The target is a putative pre-16S rRNA nuclease from Saprospirales.

Target sequence: MKGRILGIDYGRKRIGMAATDPLQIIVSPLETVENDNFKAFLEDYITQEHVVKIVFGRPTHADGNLTHLWTDIQRAVKYISEKHPRIAIDYQDENFTSSDAMTIAIQGGMKKKKRRDKKNIDKISAVLILQRYLGHI

Starting minibinder sequence: EMSDEELLDYFVPGASREFRLAALRIYKRGKKKMREAGASEFEIDEMRKELKKATEEIYKLLKAQ

A model of the two together, with the target as the first chain:
């Protein structure tokens, strides 16, 4: 039996999220929330939807910022693993070097709109995490 | 049954050809997986419609301010 996979673009201020359909074919943007609201949003979503896996983007930039962000990600993972042990946790590297046309188009759009609507960019980043994880790009 | 060229015009018509080709690839992989799992043609058509919605949503986010 399948179930949804969540993709998480974890940030210190905001967390962007995407989800698959239950058959794990289609990736859709889900939501962007303030970091402090992440656990509440996640618990509500898991209550309403059948989630079998959560995939976190693995940060690859700036050593100091990467250390703090990675620690926060691992703390979130520990919380989820303890409270929801049946949900699998996995990671996806965010090295967007793919030559796939959708990846290039989305990454180009994200760079141009970065300073205009950060919440949309966070959701799109989560979409890219899941599209790579599923091998779509 | 829609041809590849008809499907390219079906997904996000205002997007670049490269974006639309990516959506087509996702559809064809999903359709193959669904057929191998015994899904009906109705279920595959519903997936096609849901994929169109998802790709349009992504495209709107890229265009939105």
């Amino acid at each position: 039996m399948k179930g949804r996979i969540l993709g998480i673009d974890y940030g210190r201020k905001r967390i962007g999220m995407a989800a698959t359909d239950p058959l794990q074919i289609i990736v859709s943007p889900l939501e962007t929330v303030e970091n402090d609201n992440f656990k509440a949003f996640l618990e509500d979503y898991i209550t309403q939807e059948h989630v079998v896996k959560i995939v976190f983007g693995r940060p690859t930039h700036a050593d100091g910022n990467l250390t703090h962000l990675w620690t926060d990600i691992q703390r979130a993972v520990k919380y989820i693993s303890e409270k929801h042990p049946r949900i699998a946790i996995d990671y996806q590297d965010e090295n967007f070097t793919s030559s796939d046309a959708m990846t290039i188009a989305i990454q180009g759009g994200m760079k141009k709109k970065k300073r205009r609507d950060k919440k949309n960019i966070d959701k799109i980043s989560a979409v890219l995490i899941l599209q790579r994880y599923l091998g779509h790009i | 049954e829609m041809s590849d060229e008809e499907l390219l015009d079906y997904f996000v018509p205002g997007a670049s050809r490269e974006f639309r080709l990516a959506a087509l690839r996702i559809y064809k992989r999903g359709k193959k997986k669904m057929r191998e799992a015994g899904a009906s043609e109705f279920e595959i058509d519903e997936m096609r419609k849901e994929l169109k919605k998802a790709t349009e949503e992504i495209y709107k986010l890229l265009k939105a301010q």

All structures and binding changes here are computational predictions, unconfirmed by measurement.

Problem: Up, down, or flat: how do the binder swaps A54S and L62I affect predicted binding?

Solution: Flat. On helix 3, S54 gains hydrogen bonds to the target's S28 and V27 backbone. Position 62 keeps target I106 but loses G109 and I124, so gains and losses may cancel. The starting design remains the reference, the running best on which each candidate is built.

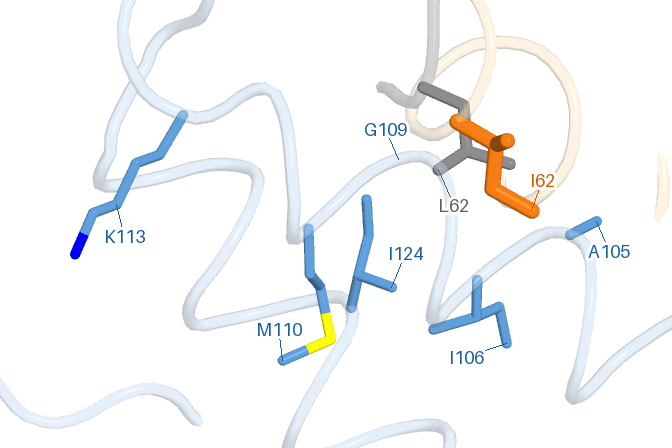
L62I near target I106, G109 and I124, with the old side chain gray, the new one orange and target residues blue. Throughout, dashed lines are the polar contacts of just the one model drawn; the text follows the consensus of the predictions, so the two can differ.

Problem: Is the binder predicted to bind better with A39H and Y59W?

Solution: Yes, better. Loop residue H39 rests against target L23, where alanine made no lasting contact, and binder R29 gains a hydrogen bond to the target's H136 backbone. W59, like the tyrosine before it, has no steady partner. Histidine's longer reach may explain the gain, but neither swap is isolated. Both enter the reference.

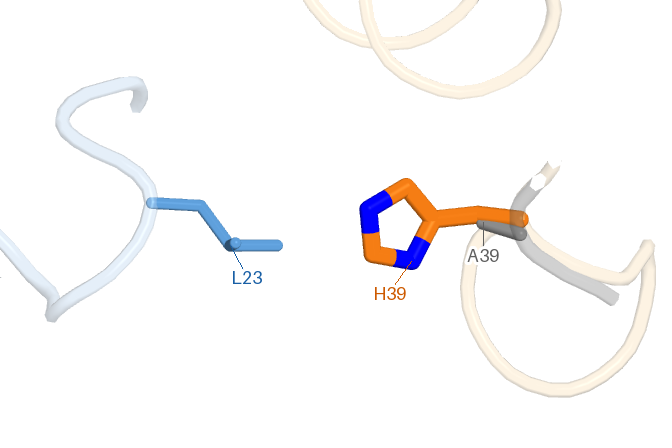
A39H beside target L23.

Problem: What is the predicted verdict on F19L and G30D?

Solution: Strongly detrimental. In the reference's helix 2, F19 lies against target M102 and G30 grazes target I25. The candidate cannot be placed reliably, so its contacts are unknown, though a charge beside that isoleucine could be costly. Neither swap is kept.

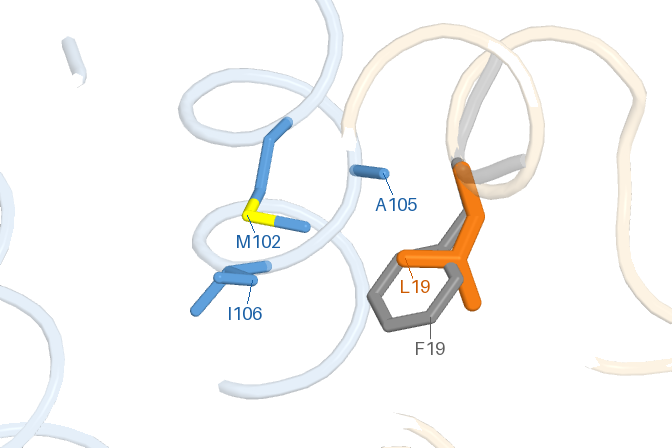
F19L overlaid on the reference pose, near target M102, A105 and I106.

Problem: Does predicted binding go up, go down, or stay flat with F19M and G30P?

Solution: Sharply down. The same contacts with target M102 and I25 are at stake, and no dependable complex emerges. Proline lacks the backbone hydrogen that helices rely on and may distort helix 2. The reference stands.

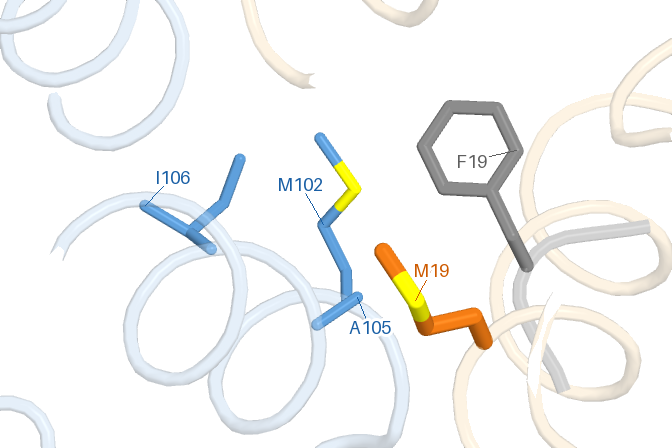
F19M near target M102, A105 and I106.

Problem: Is binding expected to improve with E57V and L61Q?

Solution: No, it is far worse. Both original helix 3 residues touch target P29, and L61 also meets target N120, K123 and I124. The candidate's placement is uncertain, but polar glutamine plausibly suits this site less than leucine. Both swaps are dropped.

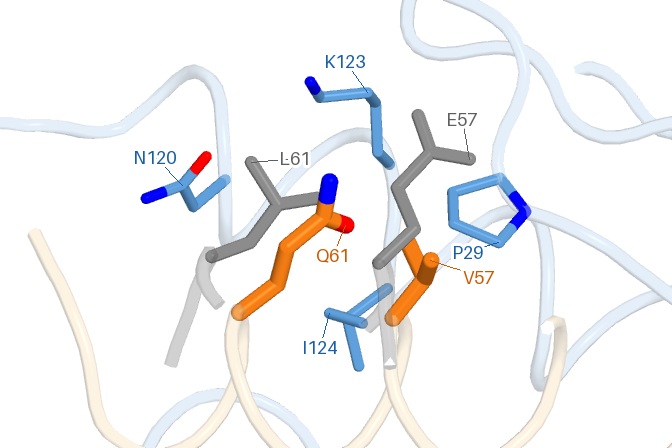
L61Q and E57V with target P29, N120, K123 and I124.

Problem: What is the computed verdict on A37E and L62I?

Solution: Beneficial. Position 37 on helix 2, previously unpartnered, forms a salt bridge with target K2, although binder K33 now sits near that like charge. I62 keeps target I106 and loses I124. The charge pair seems the likelier source of the gain, and both swaps carry forward.

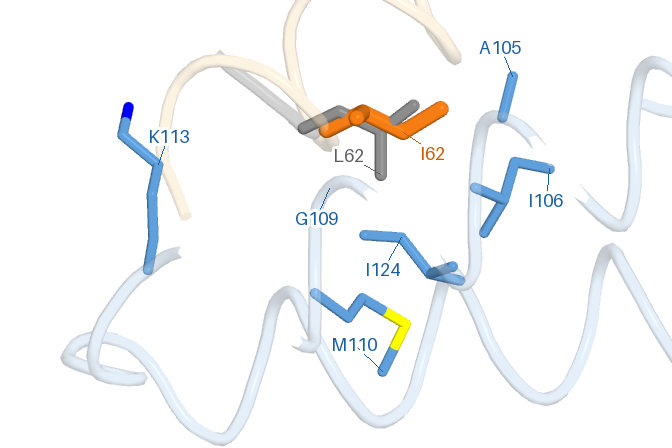
L62I among target A105, I106 and I124.

Problem: Up, down, or flat: where do F19S, R25Y, I26S and E57R send modelled binding?

Solution: Far down. In the reference, F19 covers target M102 and A105, R25 pairs with target D100, and I26 and E57 meet target H136 and P29, respectively. No trustworthy arrangement is found for the candidate, perhaps because it sheds nonpolar surface and a salt bridge together. The reference is unchanged.

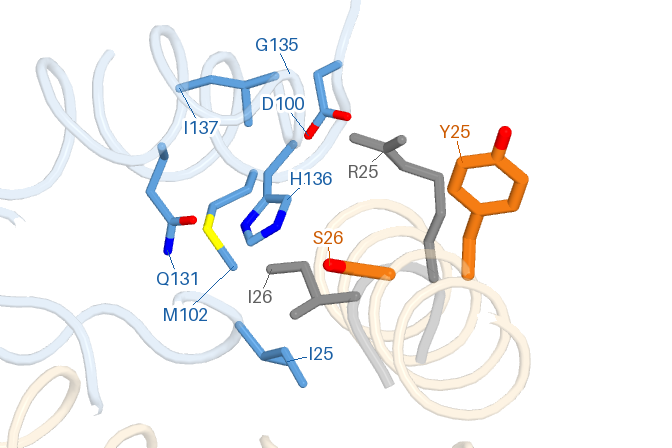
I26S and R25Y overlaid on the reference pose, near target D100, M102 and H136.

Problem: Do D9N and S16P improve predicted binding?

Solution: No, it is about the same. Position 9 on helix 1 has no stable contact either way, and loop position 16 skims target A105 as serine or proline. Both appear peripheral, and neither swap is kept.

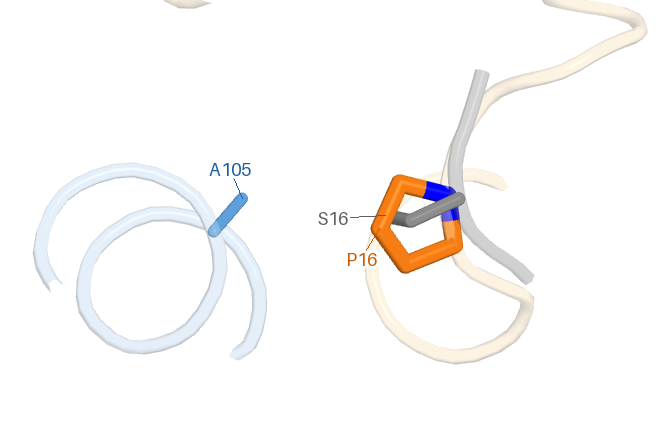
S16P beside target A105.

Problem: What is the predicted verdict on F19Y, R25K, G30L and L61F?

Solution: Strongly detrimental. The original residues face target M102, D100, I25 and the patch around I124, respectively. Added bulk at 30 or 61 could crowd the interface, but without a credible complex the cause stays open. The reference stands.

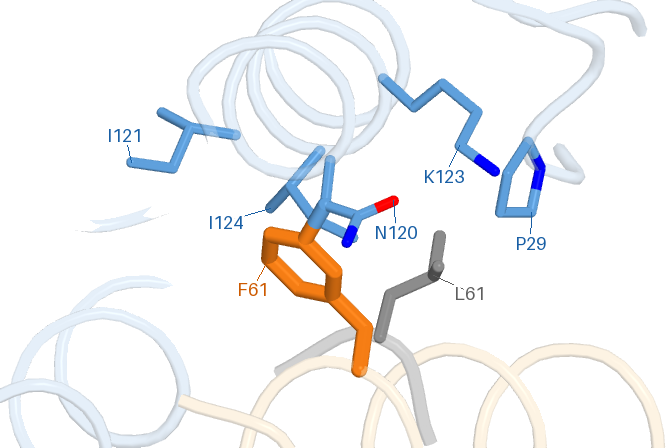
L61F near target P29, N120 and I124.

Problem: Is computed binding up, down, or flat with I26Q and R29T?

Solution: Down. On helix 2, Q26 retains target H136 and adds a hydrogen bond to target Q131. Short T29 only brushes H136, losing arginine's hydrogen bonds to the target backbone at L134 and G135. Binder K33 gains target I25 while binder M34 loses target L23. The lost backbone bonds may outweigh the gains, and both swaps are discarded.

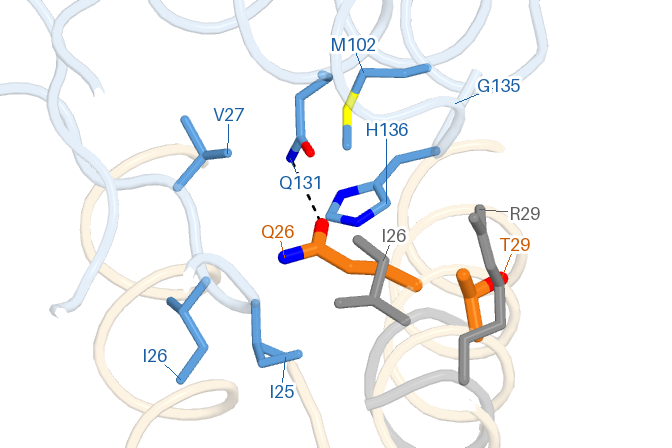
I26Q and R29T near target Q131, G135 and H136.

Problem: Is the binder expected to bind better with S16P, F19Y, K31R and E56D?

Solution: No, about the same. Y19 holds target M102 but not A105, and P16 loses a faint touch on that alanine. Positions 31 and 56 make no persistent contact before or after. Tyrosine appears tolerable at 19, but the reference stays.

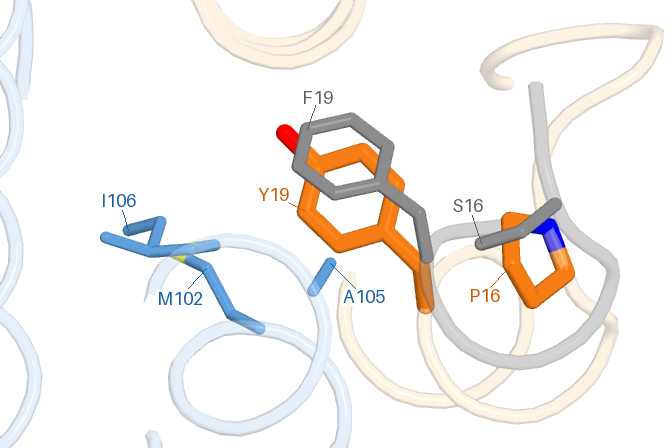
F19Y and S16P with target M102, A105 and I106.

Problem: What is the modelled verdict on K33R and M47L?

Solution: Neutral. On helix 2, R33 adds a hydrogen bond to the target's L23 backbone and leans on its I25, yet remains near its positive K2. On helix 3, L47 covers target I25 and I26 as methionine does. Binder E18 loses target A101. The added contacts bring no clear benefit, and neither swap is retained.

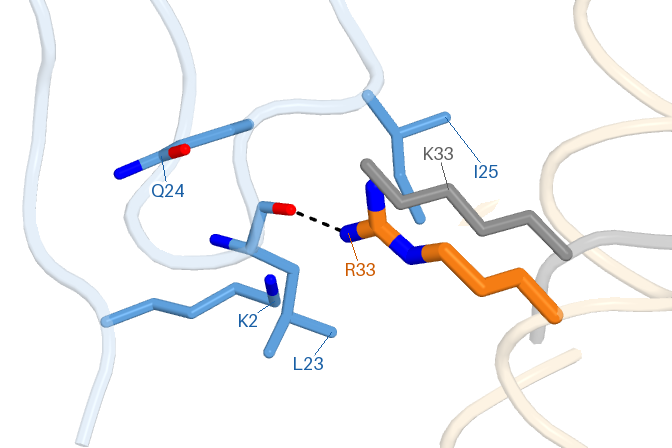
K33R near target K2, L23 and I25.

Problem: Up, down, or flat: how do F19H, R25K, E50A and L51D affect predicted binding?

Solution: Steeply down. The reference's F19 and R25 engage target M102 and D100, while on helix 3, L51 presses on target I26 and E50 grazes it. The candidate has no reliable docking. Burying aspartate against isoleucine is one plausible cause among several. The reference holds.

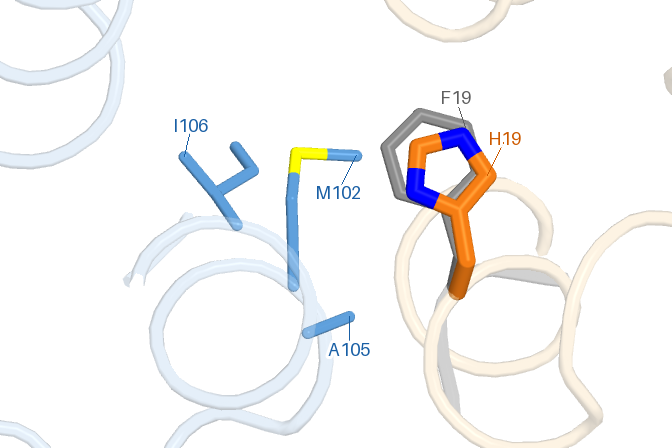
F19H overlaid on the reference pose, near target M102, A105 and I106.

Problem: Does computed binding improve with E50A and L61A?

Solution: No, it is worse. Position 50 still skims target I26, but A61 loses target P29 and K123, keeping N120 and I124. Contact with target A105 passes from binder F19 to I62. Alanine probably underfills the space that leucine occupies. Neither swap is kept.

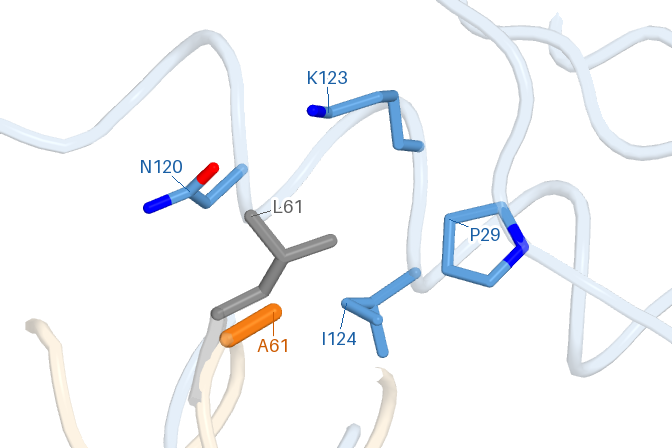
L61A with target P29, N120, K123 and I124.

Problem: What is the predicted verdict on S16P, F19Y, A22L and T55M?

Solution: Beneficial. On helix 2, A22 reaches only target M102, whereas L22 also reaches H136 and I137. Previously unpartnered position 55 now brushes target Q131, and binder I62 gains target I124. P16 stays marginal, and Y19 loses steady contact altogether. Fuller nonpolar packing at 22 is a reasonable explanation, though it is not tested alone. All four swaps enter the reference.

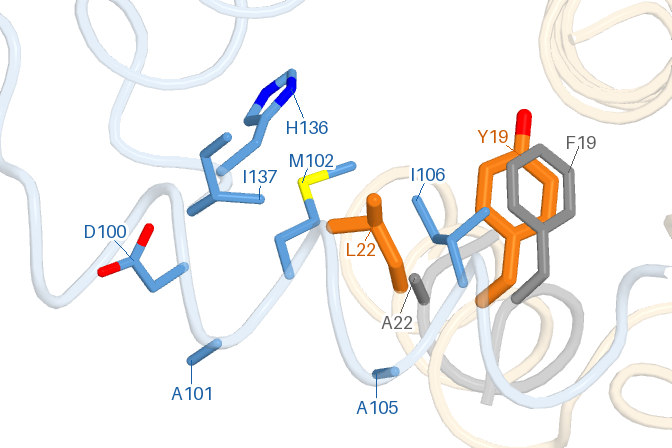
A22L and F19Y near target M102, A105, H136 and I137.

Problem: Is modelled binding up, down, or flat with E18Y and E50Y?

Solution: Flat. Position 18 on helix 2 has no lasting contact either way. Y50 lies against target D21 and I26, where glutamate only grazes the latter, and the backbone of binder A64 gains a hydrogen bond to target K113. These contacts do not explain the lack of improvement. The reference remains.

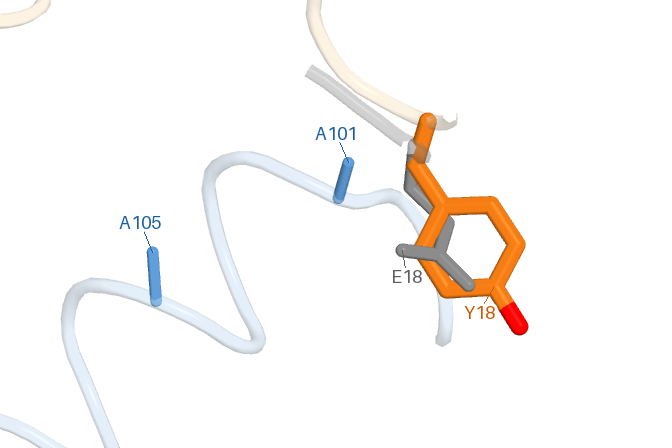
E18Y near target A101 and A105.

Problem: Is binding predicted to be better with P16V and I26N?

Solution: No, far worse. In the reference, P16 lightly touches target A105 and binder I26 sits against target H136. The candidate cannot be positioned with confidence. Short, polar asparagine may fail to preserve that packing, though the loop swap could also matter. Both are dropped.

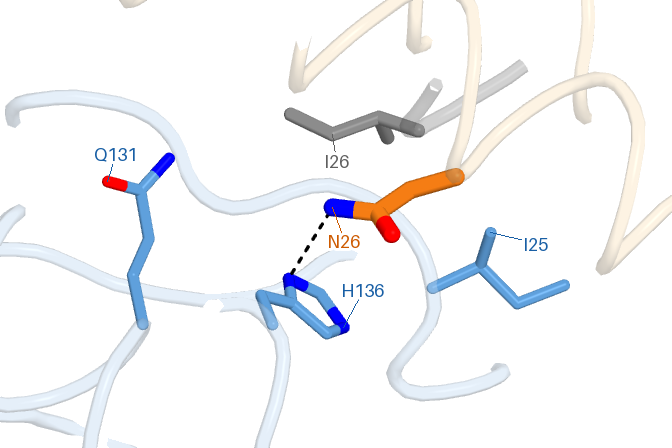
Binder I26N near target I25, Q131 and H136.

The best design carries S16P, F19Y, A22L, A37E, A39H, T55M, Y59W and L62I. It is predicted to bind far better than the start, with a confidently modelled interface.

Final sequence: EMSDEELLDYFVPGAPREYRLLALRIYKRGKKKMREEGHSEFEIDEMRKELKKAMEEIWKLIKAQ

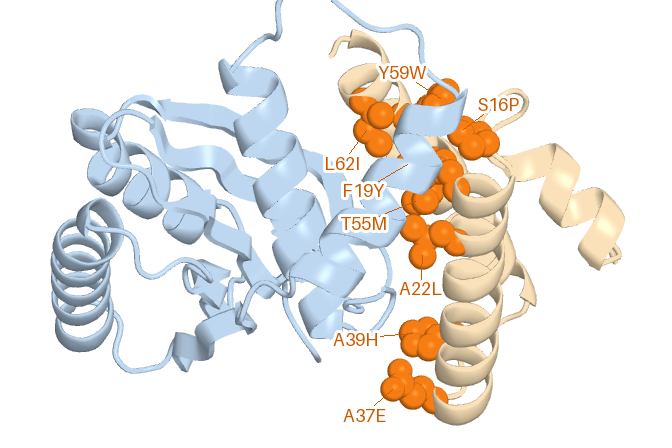
The final complex, with the target pale blue, the binder pale orange and side chains that differ from the start as orange spheres.

For this target, the predictions favor nonpolar side chains along two binder helices. On helix 2, L22 and I26 cover the target patch formed by M102, H136 and I137. Binder M34, M47 and L51, with H39 in the loop, cover target L23, I25 and I26. Further along helix 3, I58, L61 and I62 meet the surface spanning target P29, I106, I124 and V127. Polar residues are favored where they have specific partners: a long arginine at 29 for the target backbone at L134 and G135, and a glutamate at 37 for target K2.

Since the swaps come in groups, what to avoid is an inference. The predictions disfavor candidates that put polar residues at binder position 26, shorten R29, charge position 51, or replace R25, G30, E57 or L61. At 19, tyrosine is the only replacement seen without a predicted loss. Extra contacts at 33, 50 or 54 come with no clear gain, so a new contact alone is weak grounds for expecting tighter binding.